Fitting a nanobody to the loops of a PEBP family protein

The site on this PEBP family protein from Desulfatibacillum poses a mixed chemical problem. Its loops display oily leucine and phenylalanine side chains among positively charged arginines and lysines. A binder has to shield the oily groups from water while leaving the charges and backbone groups either solvated or suitably paired.

The target sequence is: MNPNGILELTVASSAFEDLETIPFEHTQFGANRSVPLAWEGAPEGVKSYAVVANDPDAPSPRLRLFNFTHWVVFDIPPDMASLEPGLPVKPLLEKGIKQGKNGYGKNGYAGPKPPFGEHRYIFTVYALDAMLGLDPAKTGKKALIKAMRGRILAQGKITGLYKKG

The starting binder, a 116-residue nanobody, is: QVQLQESGGGLVQAGGSLRLSCAASGNINSSFVLGWYRQAPGKEREFVAGIRGDDTNYADSVKGRFTISRDNAKNTVYLQMNSLKPEDTAVYYCAAFNIITGPLYWGQGTQVTVSS

Computed backbone of the complex, before any changes:
């Protein structure tokens, strides 16, 4: 553990600003294209990146029964600082990048589809000191978080909003 | 259809324990998140705890004191409430939400009263 704890990554998207509306094309109401993400500030020693997207406001902001997982990505190469939009829904992408199971059980991005109210969609990027090498067909958010324990060098997030209609 | 029936409420002294049960009728599959909410007089209904498979979630006000669990053989969800406080006094409602189809089902509620 470094003397300052987990360091901060700066996370941004070319599609939306922090706490702004996610564009329609990135939602399940539209094209369901994955959002583009970029990050800066990675410390030395990064061997991979991971991304988790979640909605803590399900089924609505007032009820908040559960935290829904929208995206699980891991084994992103250390020389990458971004993800392009529109990644396919499948467990293995180019360059060894893996997509784990989202809250529907699918290996890829599920965009916003809030039934009621304005939901927060929190995209967290983790800089890790190892490639995780997990089987994406058996990896959800819980398994990814468990595997990252003690390996996180830095992290950061961007939050998008969406309300139907 | 899913119907939910709570039981196990009652009067208990502060510091005591109580276990609530929620029996579900109908088929509860992996698409359902089940949980507990509570409503004190004059206040809005608030989230207490939720469970989906092995994943659990708790309101900050009850973490470390309440434990949600599920018996799949009996289609029953439990809320073990320890170290009870007067502010835990409320009607406790069982809820079920189908993440695929979207309906939210409620039980009738069971009264919990914590005396000081």
């Amino acid at each position: 553990m470094n003397p300052n704890g987990i360091l901060e990554l700066t996370v941004a998207s070319s599609a939306f600003e922090d706490l702004e509306t996610i564009p329609f094309e990135h939602t399940q109401f539209g094209a369901n294209r994955s959002v583009p993400l970029a990050w800066e500030g990675a410390p030395e020693g990064v061997k991979s990146y991971a991304v988790v997207a979640n909605d803590p406001d399900a089924p609505s902001p007032r009820l908040r029964l559960f935290n829904f997982t929208h995206w699980v990505v891991f084994d992103i190469p250390p020389d990458m600082a971004s993800l392009e939009p529109g990644l396919p829904v499948k467990p293995l992408l180019e360059k060894g990048i893996k997509q784990g199971k989202n809250g529907y059980g699918k290996n890829g991005y599920a965009g916003p589809k809030p039934p009621f109210g304005e939901h927060r969609y929190i995209f967290t990027v983790y800089a890790l000191d190892a490639m995780l090498g997990l089987d994406p067909a058996k990896t959800g958010k819980k398994a990814l978080i468990k595997a990252m324990r003690g390996r996180i060098l830095a992290q950061g997030k961007i939050t998008g909003l969406y309300k139907k209609g | 259809q899913v119907q939910l029936q709570e039981s196990g409420g009652g009067l208990v002294q502060a510091g005591g324990s109580l276990r609530l049960s929620c029996a579900a009728s109908g088929n509860i599959n992996s698409s359902f998140v089940l949980g507990w909410y509570r409503q004190a007089p004059g206040k809005e209904r608030e989230f207490v705890a939720g469970i989906r498979g092995d994943d659990t979630n708790y309101a900050d006000s009850v973490k470390g004191r309440f434990t949600i669990s599920r018996d799949n053989a009996k289609n029953t969800v439990y809320l073990q409430m320890n170290s009870l406080k007067p502010e835990d006094t409320a009607v406790y409602y069982c809820a079920a939400f189908n993440i695929i189809t979207g309906p939210l089902y409620w039980g009738q509620g069971t009264q919990v009263t914590v005396s000081s």

Every structure and outcome here reflects how a prediction model sees the interface, and none comes from an experiment. Residues are numbered sequentially along each chain, not by an antibody scheme.

The starting nanobody uses both its framework and its three variable loops, the CDRs. Framework residues Y37, F47 and W106 cover the target's L63 to L65, with Y37 also hydrogen bonding to the L63 backbone. The binder's V33, F97 and I99 gather around target F66, and its R52 hydrogen bonds to the backbone of target G103. Salt bridges join binder E44 to target R62 and binder D55 to target K142. This design is the current lead until a round improves on it, and each round builds on the current lead.

Round 1 makes the changes D54→G/N57→T/F97→Y, which are predicted to diminish binding. In the lead, F97 of CDR3 rests against target P59 and F66, while the two CDR2 residues only graze the target. The variant has no reliable placement. Tyrosine may put a hydroxyl in oily surroundings, but its effect cannot be separated from the others.

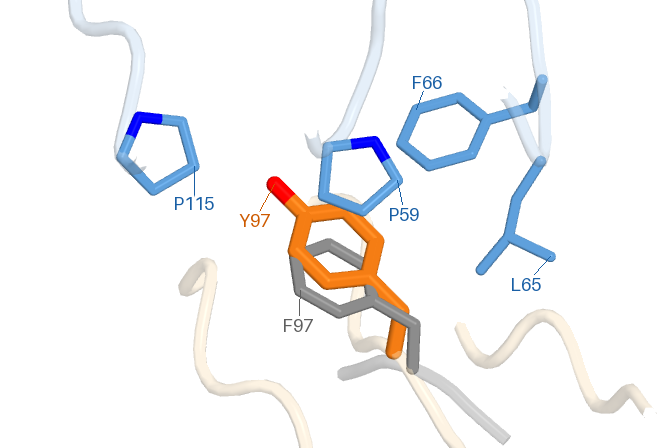
Binder F97→Y near target P59, L65, F66 and P115, with the old side chain gray, the new one orange and target residues blue. The close-ups each come from a single predicted structure, whose polar contacts are dashed; some don't hold up in repeat predictions, and the text doesn't count them.

Round 2 tries D55→L/N57→G/F97→L, and the result is less likely to bind, by the model. Leucine cannot reproduce the salt bridge to target K142, and at position 97 it offers target P59 and F66 less surface than a ring does. Either loss could explain why the model cannot settle on a complex.

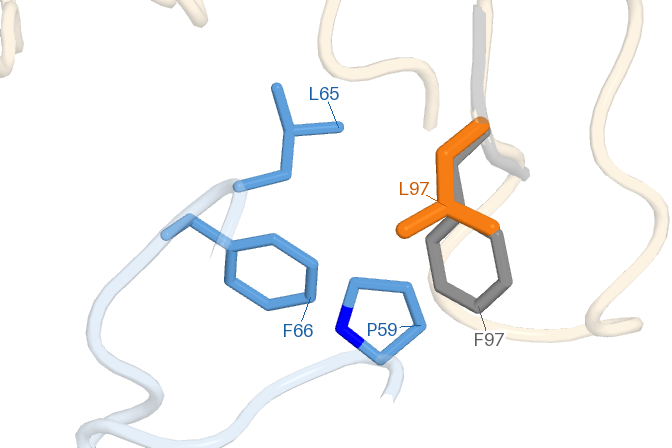
F97→L laid onto the lead's pose, beside target P59, L65 and F66.

In round 3, V33→I/I99→M is predicted to diminish binding. V33 in CDR1 sits against target L65 and F66, and I99 in CDR3 also meets F66. Both replacements stay hydrophobic, yet the docking becomes uncertain, which suggests that shape matters here as well as oiliness.

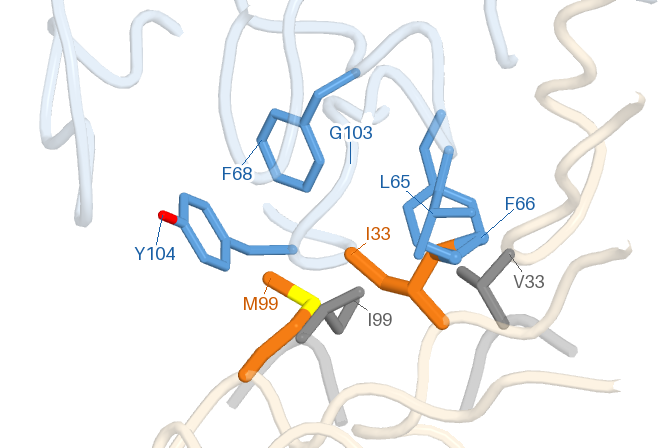
V33→I/I99→M with target L65, F66, F68 and Y104.

Round 4 pairs F97→W/L104→Q in CDR3, leaving the nanobody less likely to bind, by the model. Tryptophan may be too large for the space beside target P59 and F66, and glutamine puts a polar group where leucine brushed target L63. Without a dependable structure for the variant, both remain guesses.

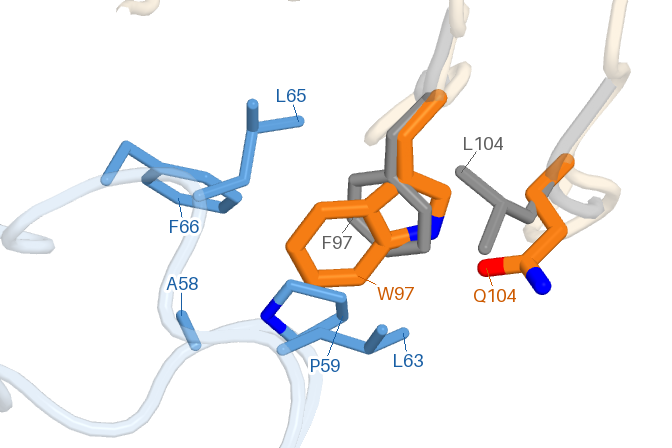
F97→W/L104→Q overlaid on the lead's pose, with target P59, L63, L65 and F66.

Round 5 makes the single change D55→G, and the prediction is diminished binding. Glycine removes the CDR2 carboxylate that pairs with target K142, and no convincing complex remains. The salt bridge therefore looks useful, although glycine may also loosen the loop.

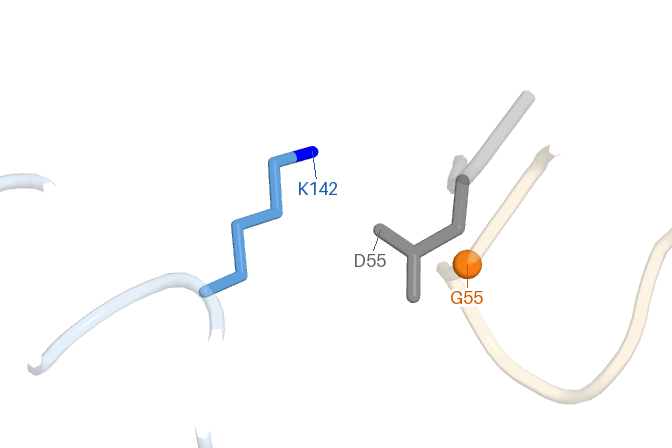
D55→G beside target K142.

With V33→L in round 6, the design is less likely to bind, by the model. Valine fits against target L65 and F66, whereas the leucine variant cannot be placed with confidence. Together with the earlier isoleucine, this suggests little room for an extra carbon.

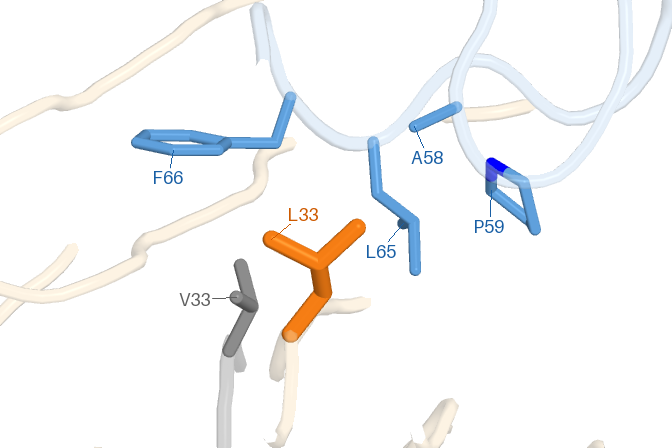
V33→L among target A58, P59, L65 and F66.

Round 7 introduces I99→L/I100→V, a pair predicted to diminish binding. In the lead, I99 leans on target F66 and I100 just reaches target Y104. The variant's contacts are unresolved, so it is unclear why such mild CDR3 changes are costly.

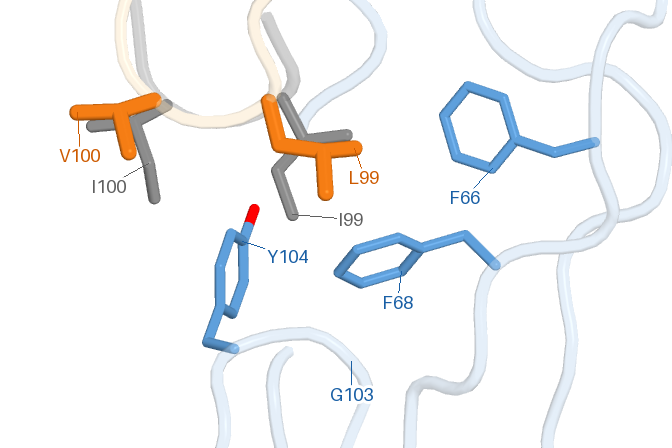
I99→L/I100→V laid onto the lead's pose, near target F66, F68, G103 and Y104.

Round 8 combines G35→N/F97→Y, and the model finds it less likely to bind. G35 in CDR1 lies at the edge of target L65, where a side chain could cause crowding, and tyrosine again alters the ring facing target P59 and F66. No trustworthy arrangement emerges. Since tyrosine comes with other changes both times, its own effect is unknown.

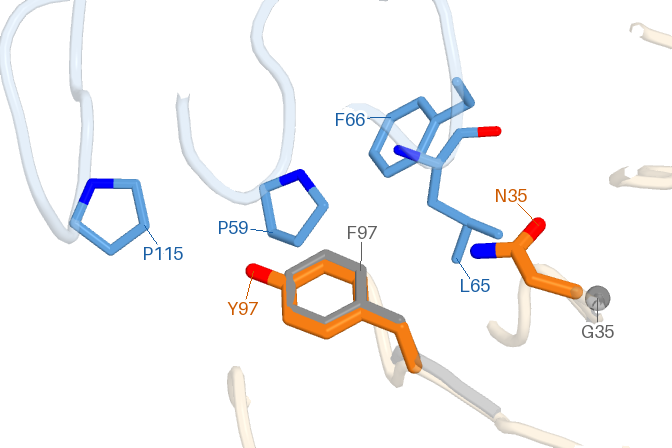
G35→N/F97→Y superimposed on the lead's pose, with target P59, L65, F66 and P115.

In round 9, G102→D is predicted to boost binding. This CDR3 glycine has no consistent partner, whereas aspartate rests against target P115. The gain may come from that added contact, from a less flexible loop, or from bringing negative charge to a positive site. The variant becomes the current lead.

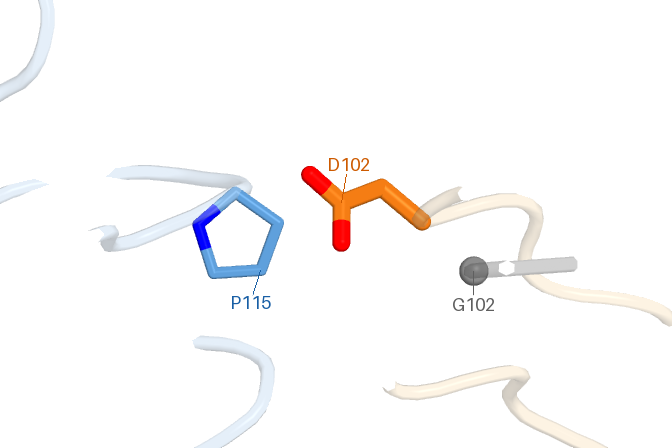
G102→D beside target P115.

Round 10 applies I99→P, which makes the design far less likely to bind, by the model. In the new lead, I99 contacts both F66 and Y104 of the target, but with proline the model finds no clear fit. Proline has less reach and restricts the backbone, so it may both shed those contacts and distort CDR3.

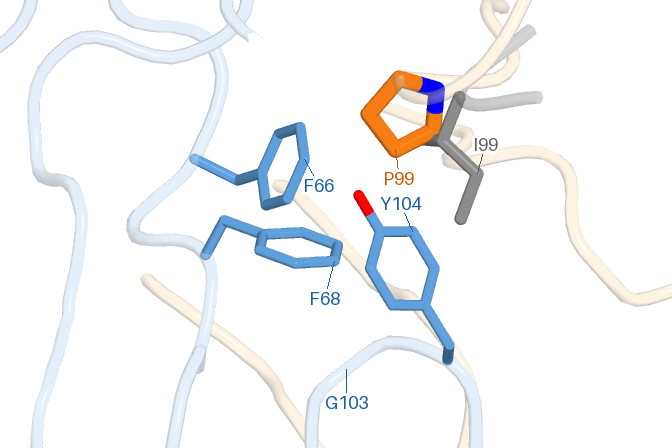
I99→P with target F66, F68, G103 and Y104.

Round 11 tests L34→W/D55→L and is predicted to diminish binding sharply. D55 both lies against target K142 and pairs with its charge, a pairing leucine cannot make. L34 in CDR1 hardly meets target L65, and a bulky tryptophan might disturb the nanobody's own packing. The variant's placement is too uncertain to distinguish these explanations.

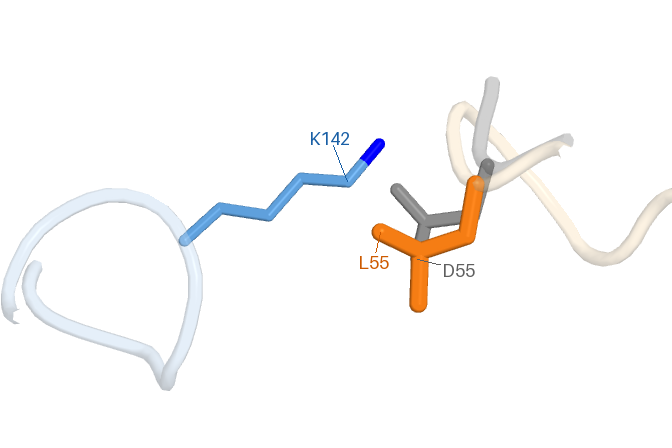
D55→L laid onto the lead's pose, next to target K142.

Round 12 alters CDR2 with G50→S/D54→S/D55→F, giving a design much less likely to bind, by the model. Two negative charges disappear from beside target K142, and serine adds bulk where glycine skims target L65. The complex is again poorly defined, and either effect could contribute.

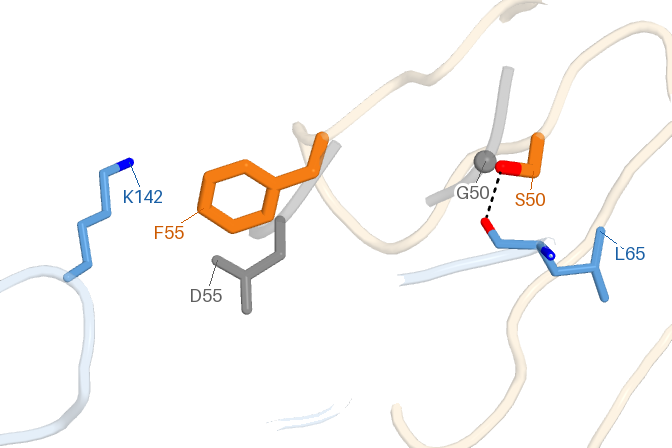
G50→S/D55→F with target L65 and K142.

For round 13, D55→K/N57→V is predicted to diminish binding greatly. Lysine would face target K142 with a like charge, while valine removes an amide lying close to target L65 and F66. No reliable new contacts can be read. Every replacement of D55 so far discards the acid and fares worse, consistent with a need for the salt bridge.

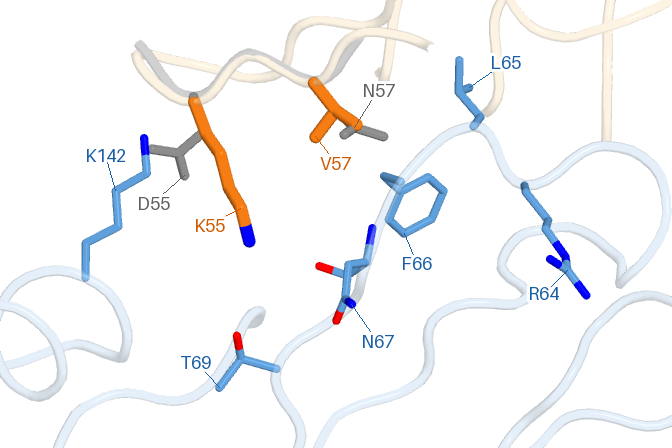
D55→K/N57→V overlaid on the lead's pose, near target R64, L65, F66 and K142.

Round 14 brings S31→N/P103→I, and the design is far more likely to bind, by the model. Neither position, in CDR1 and CDR3 respectively, holds a steady contact before or after. The gains appear elsewhere: binder N57 hydrogen bonds to the backbone of target L65, and binder D102 forms a salt bridge with target K113. Removing proline may let the neighboring aspartate turn toward that lysine, but neither change is tested alone. Both join D102 in the current lead.

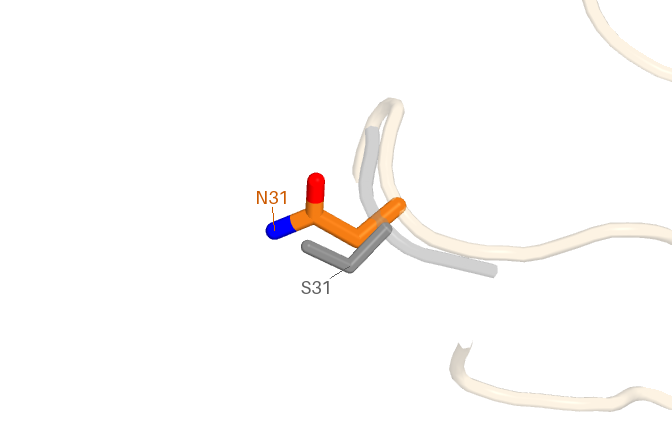
S31→N, with no target residue close enough to be drawn.

In round 15, L104→W is predicted to diminish binding substantially. The CDR3 leucine only brushes target L63, whereas tryptophan presses on both L63 and L65. The nanobody shifts, bringing its R52 against target F66 and its D55 against target N67 and F68. Meanwhile, framework Y37 loses its hydrogen bond and its packing with target L63 and L65. Tryptophan seems to displace Y37, so a residue can gain contacts while the whole interface suffers.

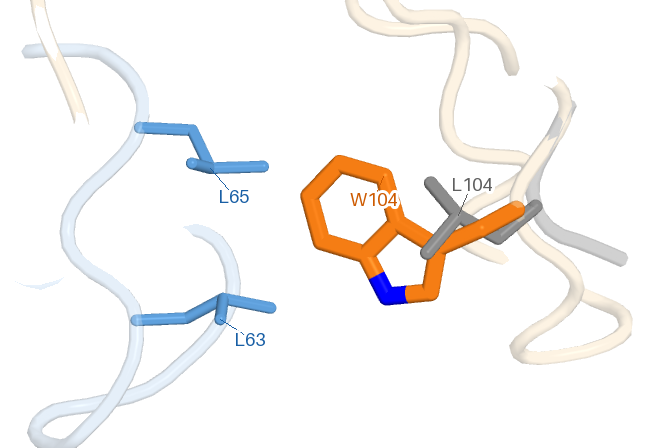
L104→W beside target L63 and L65, with the old binder laid onto the new pose.

Round 16 makes V33→A/R52→F/G53→R, which together are predicted to boost binding. The smaller alanine still contacts target L65 and F66. In CDR2, F52 now lies against target F66, and R53 takes over the hydrogen bond that R52 made to the backbone of target G103. Adding an aromatic contact while keeping the polar one plausibly helps, though the credit belongs to the set. All three pass into the current lead.

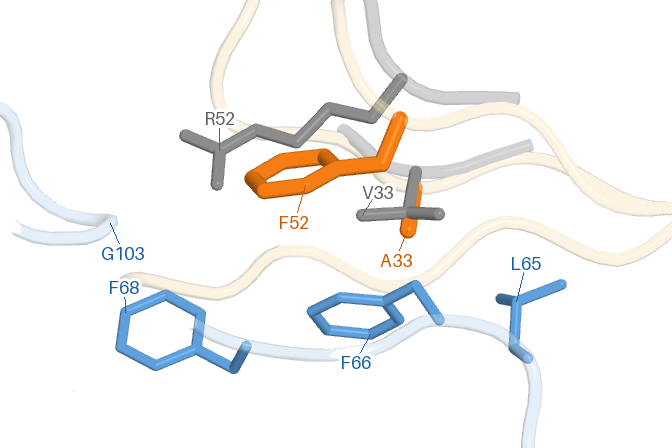
V33→A/R52→F with target L65, F66, F68 and G103.

Round 17 tries G50→V, and the model judges it far less likely to bind. Glycine in this part of CDR2 lies just within reach of target L65, and with valine no credible docking is found. As with the earlier serine, a side chain may occupy space that L65 needs. The current lead stays.

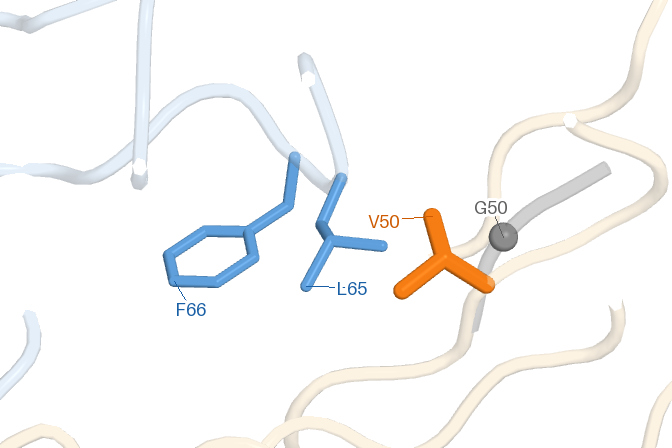
G50→V beside target L65 and F66.

The best design overall comes from round 16 and carries S31→N/V33→A/R52→F/G53→R/G102→D/P103→I. By the model, it is far more likely to bind than the start, and its interface is predicted with confidence.

Its sequence is: QVQLQESGGGLVQAGGSLRLSCAASGNINSNFALGWYRQAPGKEREFVAGIFRDDTNYADSVKGRFTISRDNAKNTVYLQMNSLKPEDTAVYYCAAFNIITDILYWGQGTQVTVSS

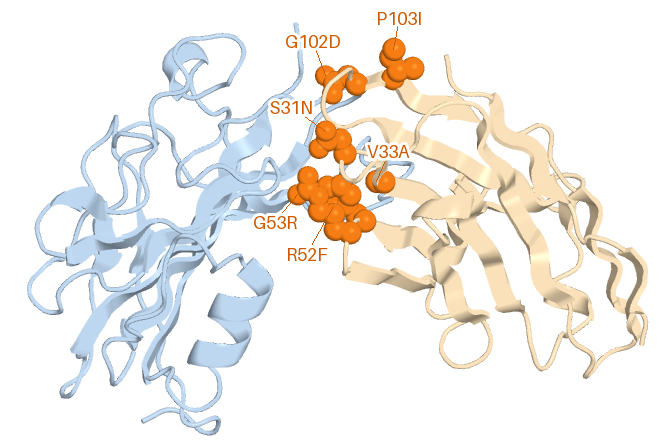
The whole final complex, with the target pale blue, the binder pale orange and side chains that differ from the start as orange spheres.

The predictions favor a closely fitted hydrophobic surface around the target's L63, L65 and F66. The binder's Y37, F47 and W106 cover the two leucines, with Y37 keeping its backbone hydrogen bond. A small residue at 33, phenylalanines at 52 and 97, and isoleucine at 99 surround target F66. CDR3 extends this surface, with F97 on target P59 and P115, I99 and I100 on target Y104, and L104 on target F116.

Around that center, the favored binder answers positive charges with acids: E44 for target R62, D55 for target K142 and D102 for target K113. Its R53 hydrogen bonds to the backbone of target G103, and the backbone of its D54 to target K142. The binder pair N31 and I103 is also favored, apparently indirectly.

The predictions argue most directly against losing the acid at binder position 55, adding bulk at 33, 50 or 104, and placing proline at 99. Replacing F97 also fares poorly, though only ever alongside other changes. Added contacts are favored when they leave the existing hydrogen bonds, charge pairs and close packing in place.